Researcher: The target is a DUF3136 domain-containing protein from Cyanobacteriota: MSQLTFTTDLTIAELETSFSIYCKALRILVLEERTINQIRRSVCWRRLSSLHEALPYRYGDPSHLYFLIKRECGK

The starting binder is an antibody Fv: VH: EVQLQQSGPELEKPGASVKISCMASGYTFTLSLMNWVKQSNGKSLEWIGNIEAENGVARYNQKFKDKATLTVDKSSSTAYMQLKSLTSEDSAVYYCARIDLLSLDGFRMDYWGQGTSVTVSS VL: DIVMTQSPATLSVTPGDRVSLSCRASQSIGDDLHWYQQKSHESPRLLIKYGSQTGIPSRFSGSGSGSDFTLSINSVEPEDVGVYYCQNDYSFPLTFGSGTKLEIK

Structure prediction before any mutation:
């Protein structure tokens, strides 16, 4: 199982758009009736796993999100 | 027939910038990552970074973060890499290489462009 | 960064020889490794370990897991001349070995 490092270099906007395309890819694989074991080796699974690991710590608190977004906007 | 067609050779002076293009055909461009790889001295391969073709979100090898900028033009299925503040150490062949988001076999670069030679004169 | 160490740097062989190219990762990477072949004046080409439409000749086989990997060629042919690279697929940055040049005596 590959592990991609979790540096915090994505903005909130980049996180949202990146998550969307990997979810779209996952949906395609599910509709093609690939098994979960096949999908676990996929590019989109590994990217989604990395994004998921970031969410509870960095993005689950609205106060924290407020300050991150404010900083991204140059405030 | 997946094809990646890169722009032609570049000869530049130190301090200049260059922008290399990689035009994709034969597959759904937006369901891919476009990667860029530097080959120095005809042998050494270094991953520069990649970019999500759908949305332009890029990731960089830390070594190249201040040297390279990756962009895409989704409407023309073309990826770009700009190299700035060129020095002789930037003289190399640069490849674009695709990773398919639907791949069931990890981050393998399954199709490569023909390469673009960049030469920076002293 | 994961350092990929390839050996030997150059391997000179006679057609028909059985050869093995070594790739070692600086940490365990499971089986998250890919091999590429680069012939003279060409771009690298992915060597697909398992069934592909473009096909890798059956004389090529990959083995290993963890940190030690081998690309084997059962009977080298003249068209196999080139440089072979391994690539880490375990973590960013993606990294390549320094290559093994295969040449005919």
């Amino acid at each position: 199982m590959s592990q991609l490092t979790f540096t915090t270099d994505l903005t909130i906007a980049e996180l949202e758009t990146s998550f969307s395309i990997y979810c779209k890819a996952l949906r395609i694989l599910v509709l093609e009736e690939r098994t979960i074991n096949q999908i676990r080796r996929s590019v989109c699974w590994r990217r989604l796993s990395s994004l998921h690991e970031a969410l509870p710590y960095r993005y689950g608190d609205p106060s924290h999100l407020y300050f991150l977004i404010k900083r991204e906007c140059g405030k | 027939e997946v094809q990646l067609q890169q722009s032609g050779p570049e000869l530049e002076k130190p301090g200049a910038s260059v922008k290399i293009s990689c035009m994709a055909s034969g597959y759904t461009f937006t369901l891919s990552l476009m990667n860029w790889v530097k080959q120095s001295n005809g042998k050494s391969l270094e991953w520069i970074g990649n970019i999500e073709a759908e949305n332009g979100v890029a990731r960089y090898n830390q070594k190249f973060k201040d040297k390279a900028t990756l962009t895409v033009d989704k409407s023309s299925s073309t990826a770009y890499m700009q190299l700035k503040s060129l020095t002789s150490e930037d003289s190399a062949v640069y490849y674009c290489a695709r990773i398919d988001l639907l791949s069931l076999d990890g981050f393998r670069m399954d199709y490569w462009g023909q390469g673009t030679s960049v030469t920076v004169s002293s | 960064d994961i350092v990929m160490t390839q050996s030997p740097a150059t391997l000179s062989v006679t057609p028909g020889d059985r050869v093995s190219l070594s790739c070692r990762a600086s940490q365990s990477i499971g089986d998250d490794l890919h091999w590429y072949q680069q012939k003279s004046h060409e771009s690298p080409r992915l060597l697909i370990k398992y069934g592909s439409q473009t096909g890798i000749p059956s004389r090529f086989s990959g083995s290993g897991s963890g940190s030690d990997f081998t690309l084997s060629i059962n009977s080298v042919e003249p068209e196999d001349v080139g440089v072979y690279y391994c690539q880490n697929d375990y973590s960013f940055p993606l990294t390549f070995g320094s290559g093994t040049k295969l040449e005919i005596k």

Where do they meet?

Modeller: Mostly on the target's helices. Heavy CDR-H3 covers a largely hydrophobic patch formed by target Tyr22, Ala25, Ile28, Leu29 and Val43, while CDR-H2 hydrogen-bonds to target Thr17, Ser18 and Tyr22. Binder aspartates pair with target Arg41 and Arg46. Numbering is sequential along each chain. All structures and outcomes here are computed predictions, with nothing measured in a lab.

Researcher: With the starting design as the reference, would heavy L101T + light Y90F be a stronger or weaker candidate?

Modeller: Weaker, the prediction says. Heavy Leu101 in CDR-H3 rests against target Tyr22, while light Tyr90 in CDR-L3 only grazes the target's N-terminus. The variant cannot be placed reliably. A small, polar threonine may cover the aromatic ring poorly, but this step doesn't separate the two mutations.

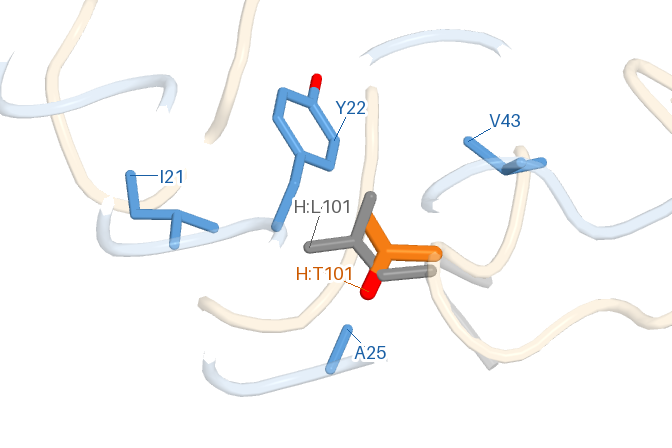
Heavy L101T, with the old side chain gray, the new one orange, and target Ile21, Tyr22, Ala25 and Val43 blue. Each close-up shows one of several predicted models, with close polar atoms joined by dashes; some don't hold up in repeat predictions, and the text doesn't count them.

Researcher: True or false: heavy F107Y changes binding very little.

Modeller: False; predicted binding improves, and this becomes the reference. Heavy Phe107 in CDR-H3 lies against target Val43 and Arg46. Tyrosine keeps both contacts and adds packing and a hydrogen bond with target Arg47. Its hydroxyl probably gains a polar partner without sacrificing the ring's fit.

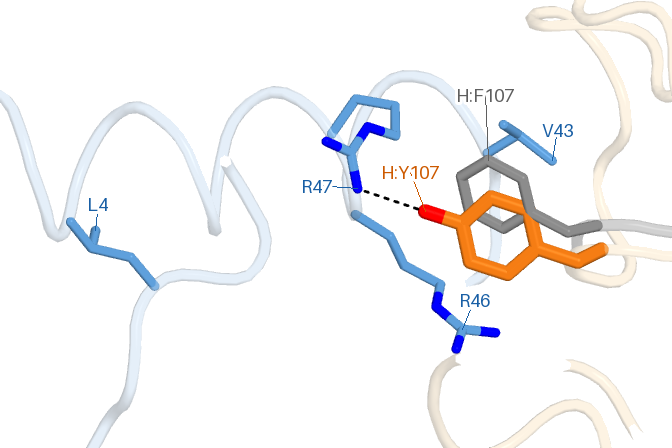
Heavy F107Y beside target Val43, Arg46 and Arg47.

Researcher: How does binding shift, if at all, with heavy L101I + heavy R108A?

Modeller: It shifts sharply downward in the prediction. In the reference, heavy Leu101 contacts target Ile21 and Tyr22 and makes a backbone hydrogen bond with target Cys44. Isoleucine retains only Tyr22, perhaps because branching near the backbone distorts the loop. Heavy position 108 has no steady target contact either way, but its mutation could matter indirectly.

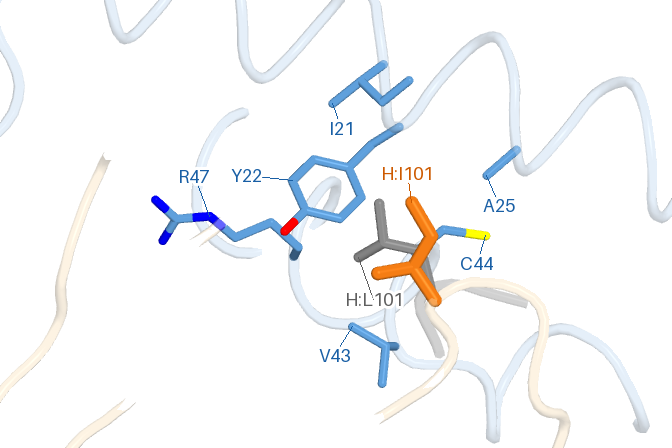
Heavy L101I near target Ile21, Tyr22 and Cys44.

Researcher: Does heavy L102F improve recognition of the target?

Modeller: No, modelled recognition worsens greatly. Heavy Leu102 in CDR-H3 nestles among target Ala25, Ile28 and Leu29, and with phenylalanine no dependable arrangement emerges. The ring is hydrophobic too, but may be too broad and rigid for this helix face.

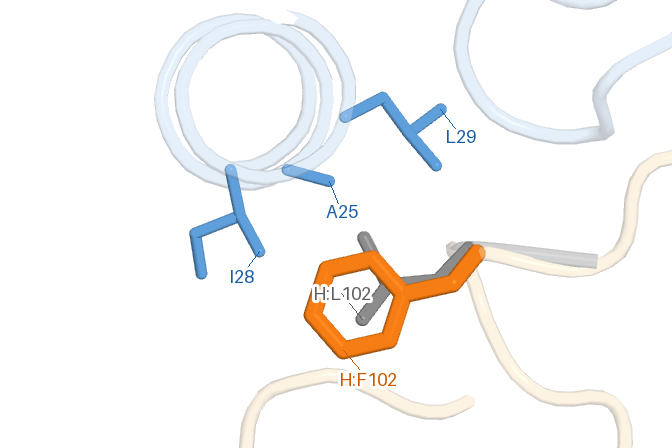
Heavy L102F with target Ala25, Ile28 and Leu29.

Researcher: Would light Y90S make a stronger or weaker candidate?

Modeller: Weaker, by prediction. Tyrosine and serine alike only brush target Arg46, so direct contacts don't explain the loss. Elsewhere, heavy Leu31 in CDR-H1 trades target Ile21 and Lys24 for Ile28, suggesting that the binder sits differently.

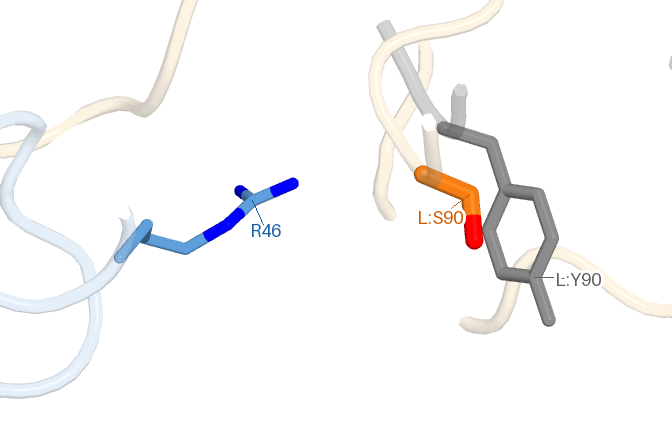
Light Y90S near target Arg46.

Researcher: True or false: heavy T30L + light D89Y makes little difference.

Modeller: False; computed binding deteriorates. Light Asp89 in CDR-L3 holds target Arg46 through a salt bridge and a backbone hydrogen bond, whereas tyrosine merely leans on it, though light Asp32 gains a bridge to that arginine. Heavy position 30 in CDR-H1 skims target Ile21 before and after. Losing the acid is a plausible cause, but it isn't isolated.

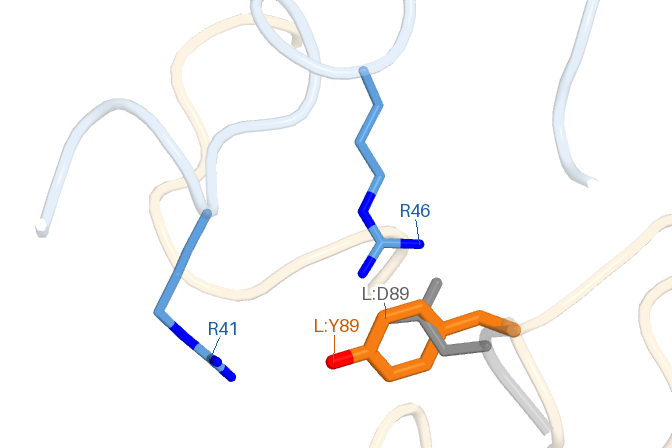
Light D89Y beside target Arg41 and Arg46.

Researcher: Which way, if any, does heavy E52R move binding?

Modeller: Far downward, as modelled. Heavy Glu52 in CDR-H2 touches and hydrogen-bonds to target Tyr22, while the arginine variant has no trustworthy placement. With target Arg47 nearby, a longer, positive side chain may both break that bond and add repulsion.

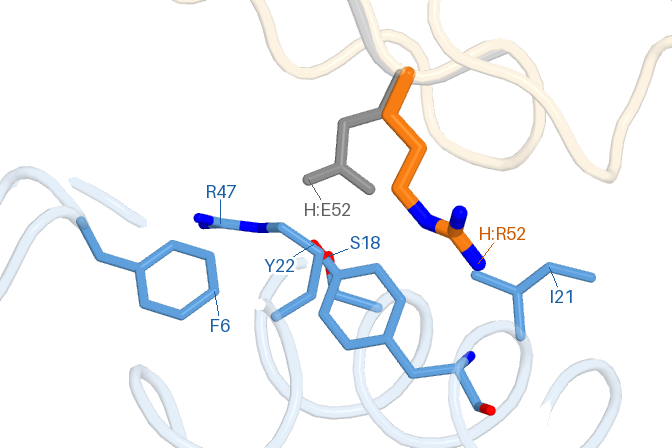
Heavy E52R laid onto the earlier design's pose, with target Ser18, Tyr22 and Arg47.

Researcher: Does heavy L102G confer better recognition?

Modeller: No, predicted recognition is much worse. Glycine removes the side chain that covers target Ala25, Ile28 and Leu29, and the complex becomes uncertain. Lost hydrophobic contact and a floppier loop could both contribute.

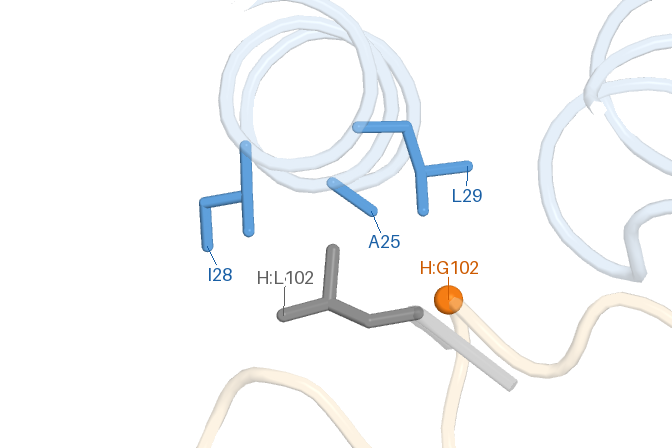
Heavy L102G with target Ala25, Ile28 and Leu29.

Researcher: Is heavy S103A a stronger or weaker candidate?

Modeller: Much weaker, according to the prediction. Both residues make the same backbone hydrogen bond from CDR-H3 to target Val43, so that contact doesn't explain it. Other contacts go, including the hydrogen bond from heavy Asn55 to target Thr17. The serine hydroxyl may help shape the loop.

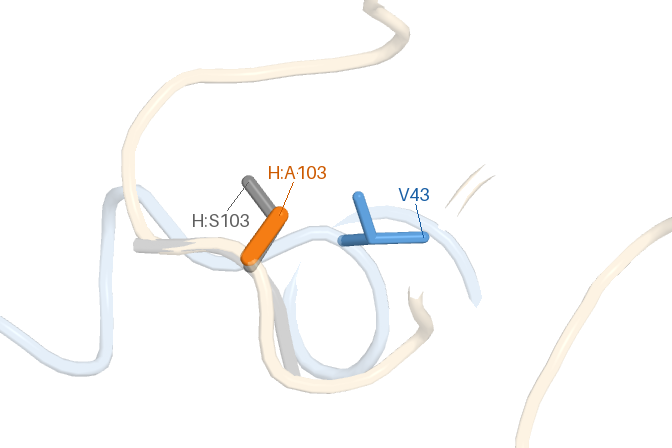
Heavy S103A beside target Val43.

Researcher: True or false: heavy G106D leaves binding much as it is.

Modeller: False; predicted binding deteriorates severely. Heavy Gly106 in CDR-H3 bonds backbone to backbone with target Arg41, and the aspartate variant finds no convincing fit. An acid looks attractive near arginines, but this close approach may require glycine's small size or unusual backbone angles.

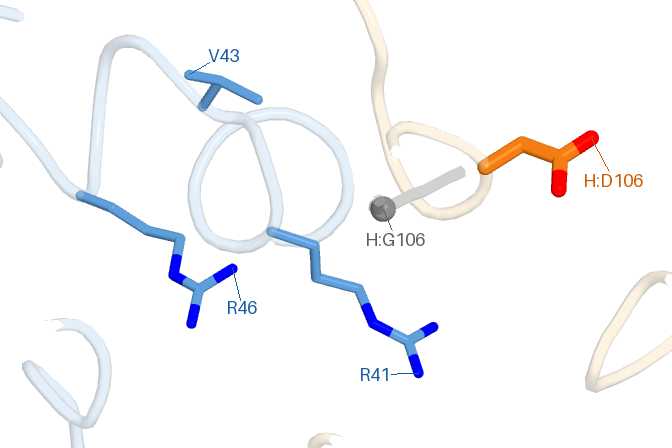
Heavy G106D near target Arg41, Val43 and Arg46.

Researcher: How does binding respond to heavy L104F + heavy G106N?

Modeller: It is predicted to fall steeply. Heavy Leu104 in CDR-H3 sits against target Leu29, Arg34 and Gln38, near the glycine's backbone bond. The variant's contacts are too uncertain to describe. Either larger residue could crowd the site, though a second loss on replacing heavy Gly106 fits a need for glycine.

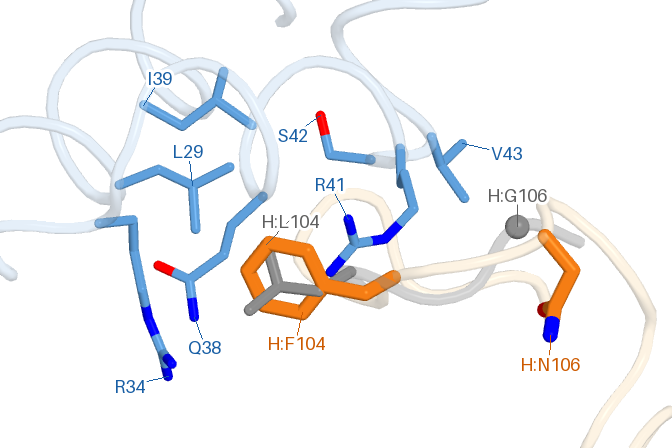
Heavy L104F + heavy G106N with target Leu29, Arg34, Gln38 and Arg41.

Researcher: Does light D89E improve recognition?

Modeller: No; computed recognition is essentially unaffected, and the reference stays. Glutamate keeps the salt bridge to target Arg46 but loses the backbone hydrogen bond, while light Asp32 gains a bridge to the same arginine. In this setting, either acid seems to serve.

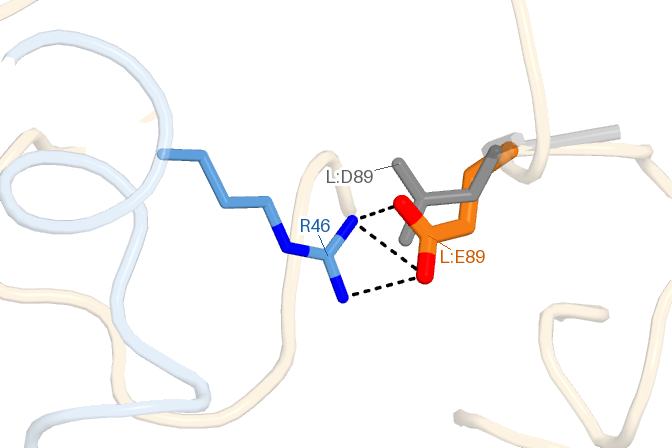
Light D89E beside target Arg46.

Researcher: Would heavy L33N be stronger or weaker?

Modeller: Weaker, as computed. Heavy Leu33 in CDR-H1 lightly touches target Val43; asparagine makes no lasting contact, and heavy Leu31 loses target Lys24. The leucine may give neighbouring loops hydrophobic support that a polar amide cannot.

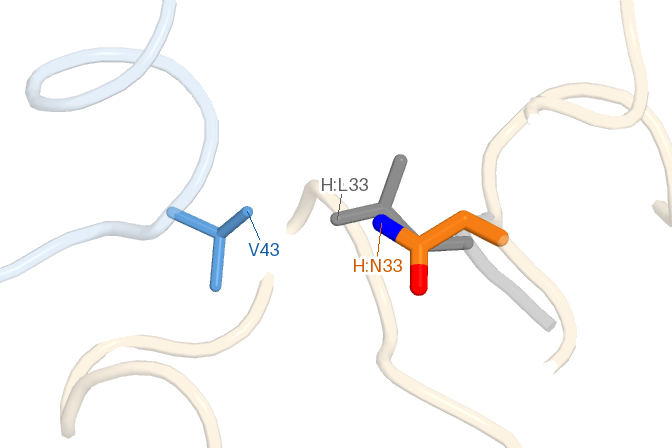
Heavy L33N near target Val43.

Researcher: True or false: light D32Y hardly changes binding.

Modeller: False; predicted binding improves greatly, making this the reference, with heavy F107Y retained. Light Asp32 in CDR-L1 bridges to target Arg46 in the starting design, but only grazes it going into this step. Tyrosine lies against both target Arg41 and Arg46. An aromatic ring can pack along arginine's chain and flat charged end, which may be worth more than an inconsistent salt bridge.

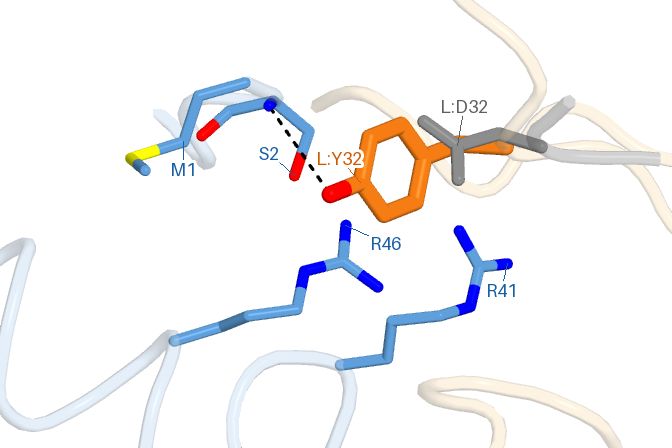
Light D32Y with target Met1, Ser2, Arg41 and Arg46.

Researcher: How does binding shift, if at all, with heavy L102K + light F92Y?

Modeller: Upward, in the prediction, and both mutations join the reference. Lysine keeps leucine's contacts with target Ala25, Ile28 and Leu29, presumably through its flexible hydrocarbon stem. Light position 92 in CDR-L3 goes from no steady contact to brushing target Arg47, and heavy Glu52 gains a salt bridge to that arginine. Neither mutation can take the credit alone.

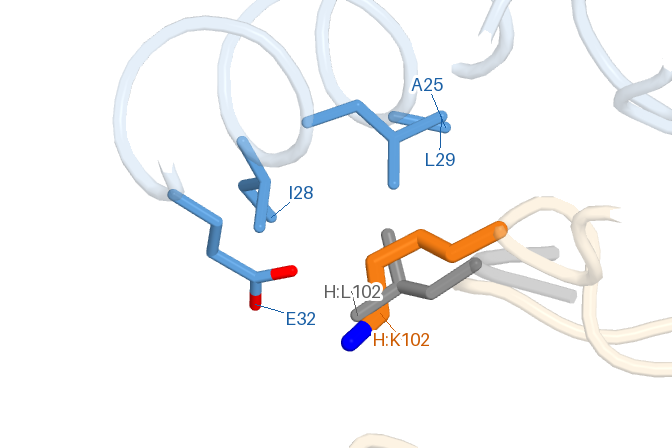
Heavy L102K with target Ala25, Ile28, Leu29 and Glu32.

Researcher: Does heavy D100Y + light D89E confer better recognition?

Modeller: No, modelled recognition is far worse. Heavy position 100 in CDR-H3 scarcely reaches target Val43 either way. Light Glu89 keeps the bonds to target Arg46 and adds a salt bridge to target Arg41, while heavy Asp105 loses its own bridge there. Light D89E alone is neutral in the earlier step, which casts suspicion on heavy D100Y, but the reference now differs.

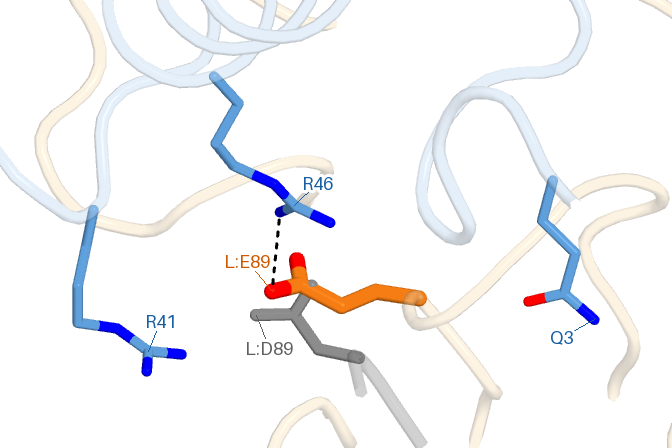
Light D89E near target Gln3, Arg41 and Arg46.

Researcher: Would heavy T30I + heavy S103T be a stronger or weaker candidate?

Modeller: It is expected to be weaker. Heavy position 30 still skims target Ile21, heavy Thr103 keeps the backbone bond to target Val43, and heavy Leu33 gains contact with target Arg47. These contacts don't explain the decline. Threonine's extra methyl might disturb the loop despite the retained hydroxyl, but either mutation could be responsible.

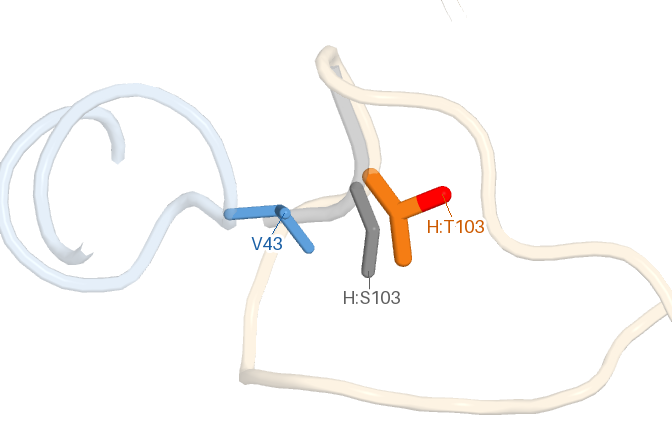
Heavy S103T beside target Val43.

Researcher: Which design comes out best overall?

Modeller: The one carrying heavy L102K + heavy F107Y + light D32Y + light F92Y. It has a confidently modelled interface and is predicted to bind far better than the start.

Its sequence is: VH: EVQLQQSGPELEKPGASVKISCMASGYTFTLSLMNWVKQSNGKSLEWIGNIEAENGVARYNQKFKDKATLTVDKSSSTAYMQLKSLTSEDSAVYYCARIDLKSLDGYRMDYWGQGTSVTVSS VL: DIVMTQSPATLSVTPGDRVSLSCRASQSIGDYLHWYQQKSHESPRLLIKYGSQTGIPSRFSGSGSGSDFTLSINSVEPEDVGVYYCQNDYSYPLTFGSGTKLEIK

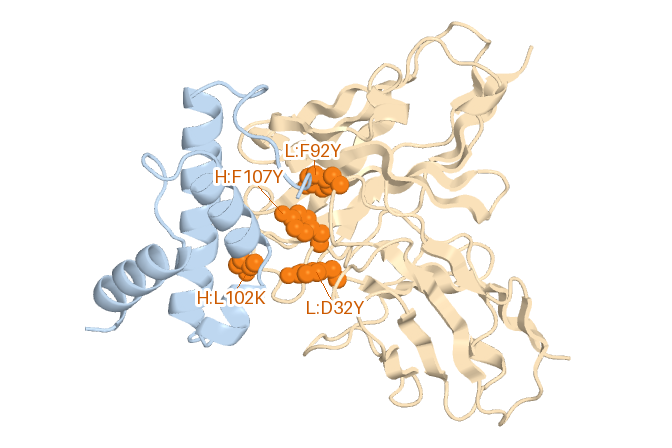
The whole final complex, with the target pale blue, the binder pale orange, and side chains that differ from the start as orange spheres.

Researcher: What does this target want from a binder?

Modeller: The predictions favor a CDR-H3 that combines side-chain packing with backbone pairing. Leucines at heavy 101 and 104 cover the target's helices, and heavy 102 appears to need an aliphatic stretch, from leucine or lysine, against target Ala25, Ile28 and Leu29. Heavy Leu101, Ser103 and Gly106 bond to the backbone of target Cys44, Val43 and Arg41, respectively, and are best kept.

Around the target's arginines, they favor a mix of acids and tyrosines. Heavy Asp105 and light Asp31 pair with target Arg41, an acid at light 89 with target Arg46, and heavy Glu52 with target Arg47. Tyrosines at heavy 107 and light 32 give the two gains traceable to single mutations.

They disfavor phenylalanine or glycine at heavy 102, alanine at heavy 103, replacing heavy Gly106, and reversing the charge at heavy 52. They also disfavor small polar replacements for heavy Leu33 and light Tyr90, so a residue with little direct contact shouldn't be assumed free to change.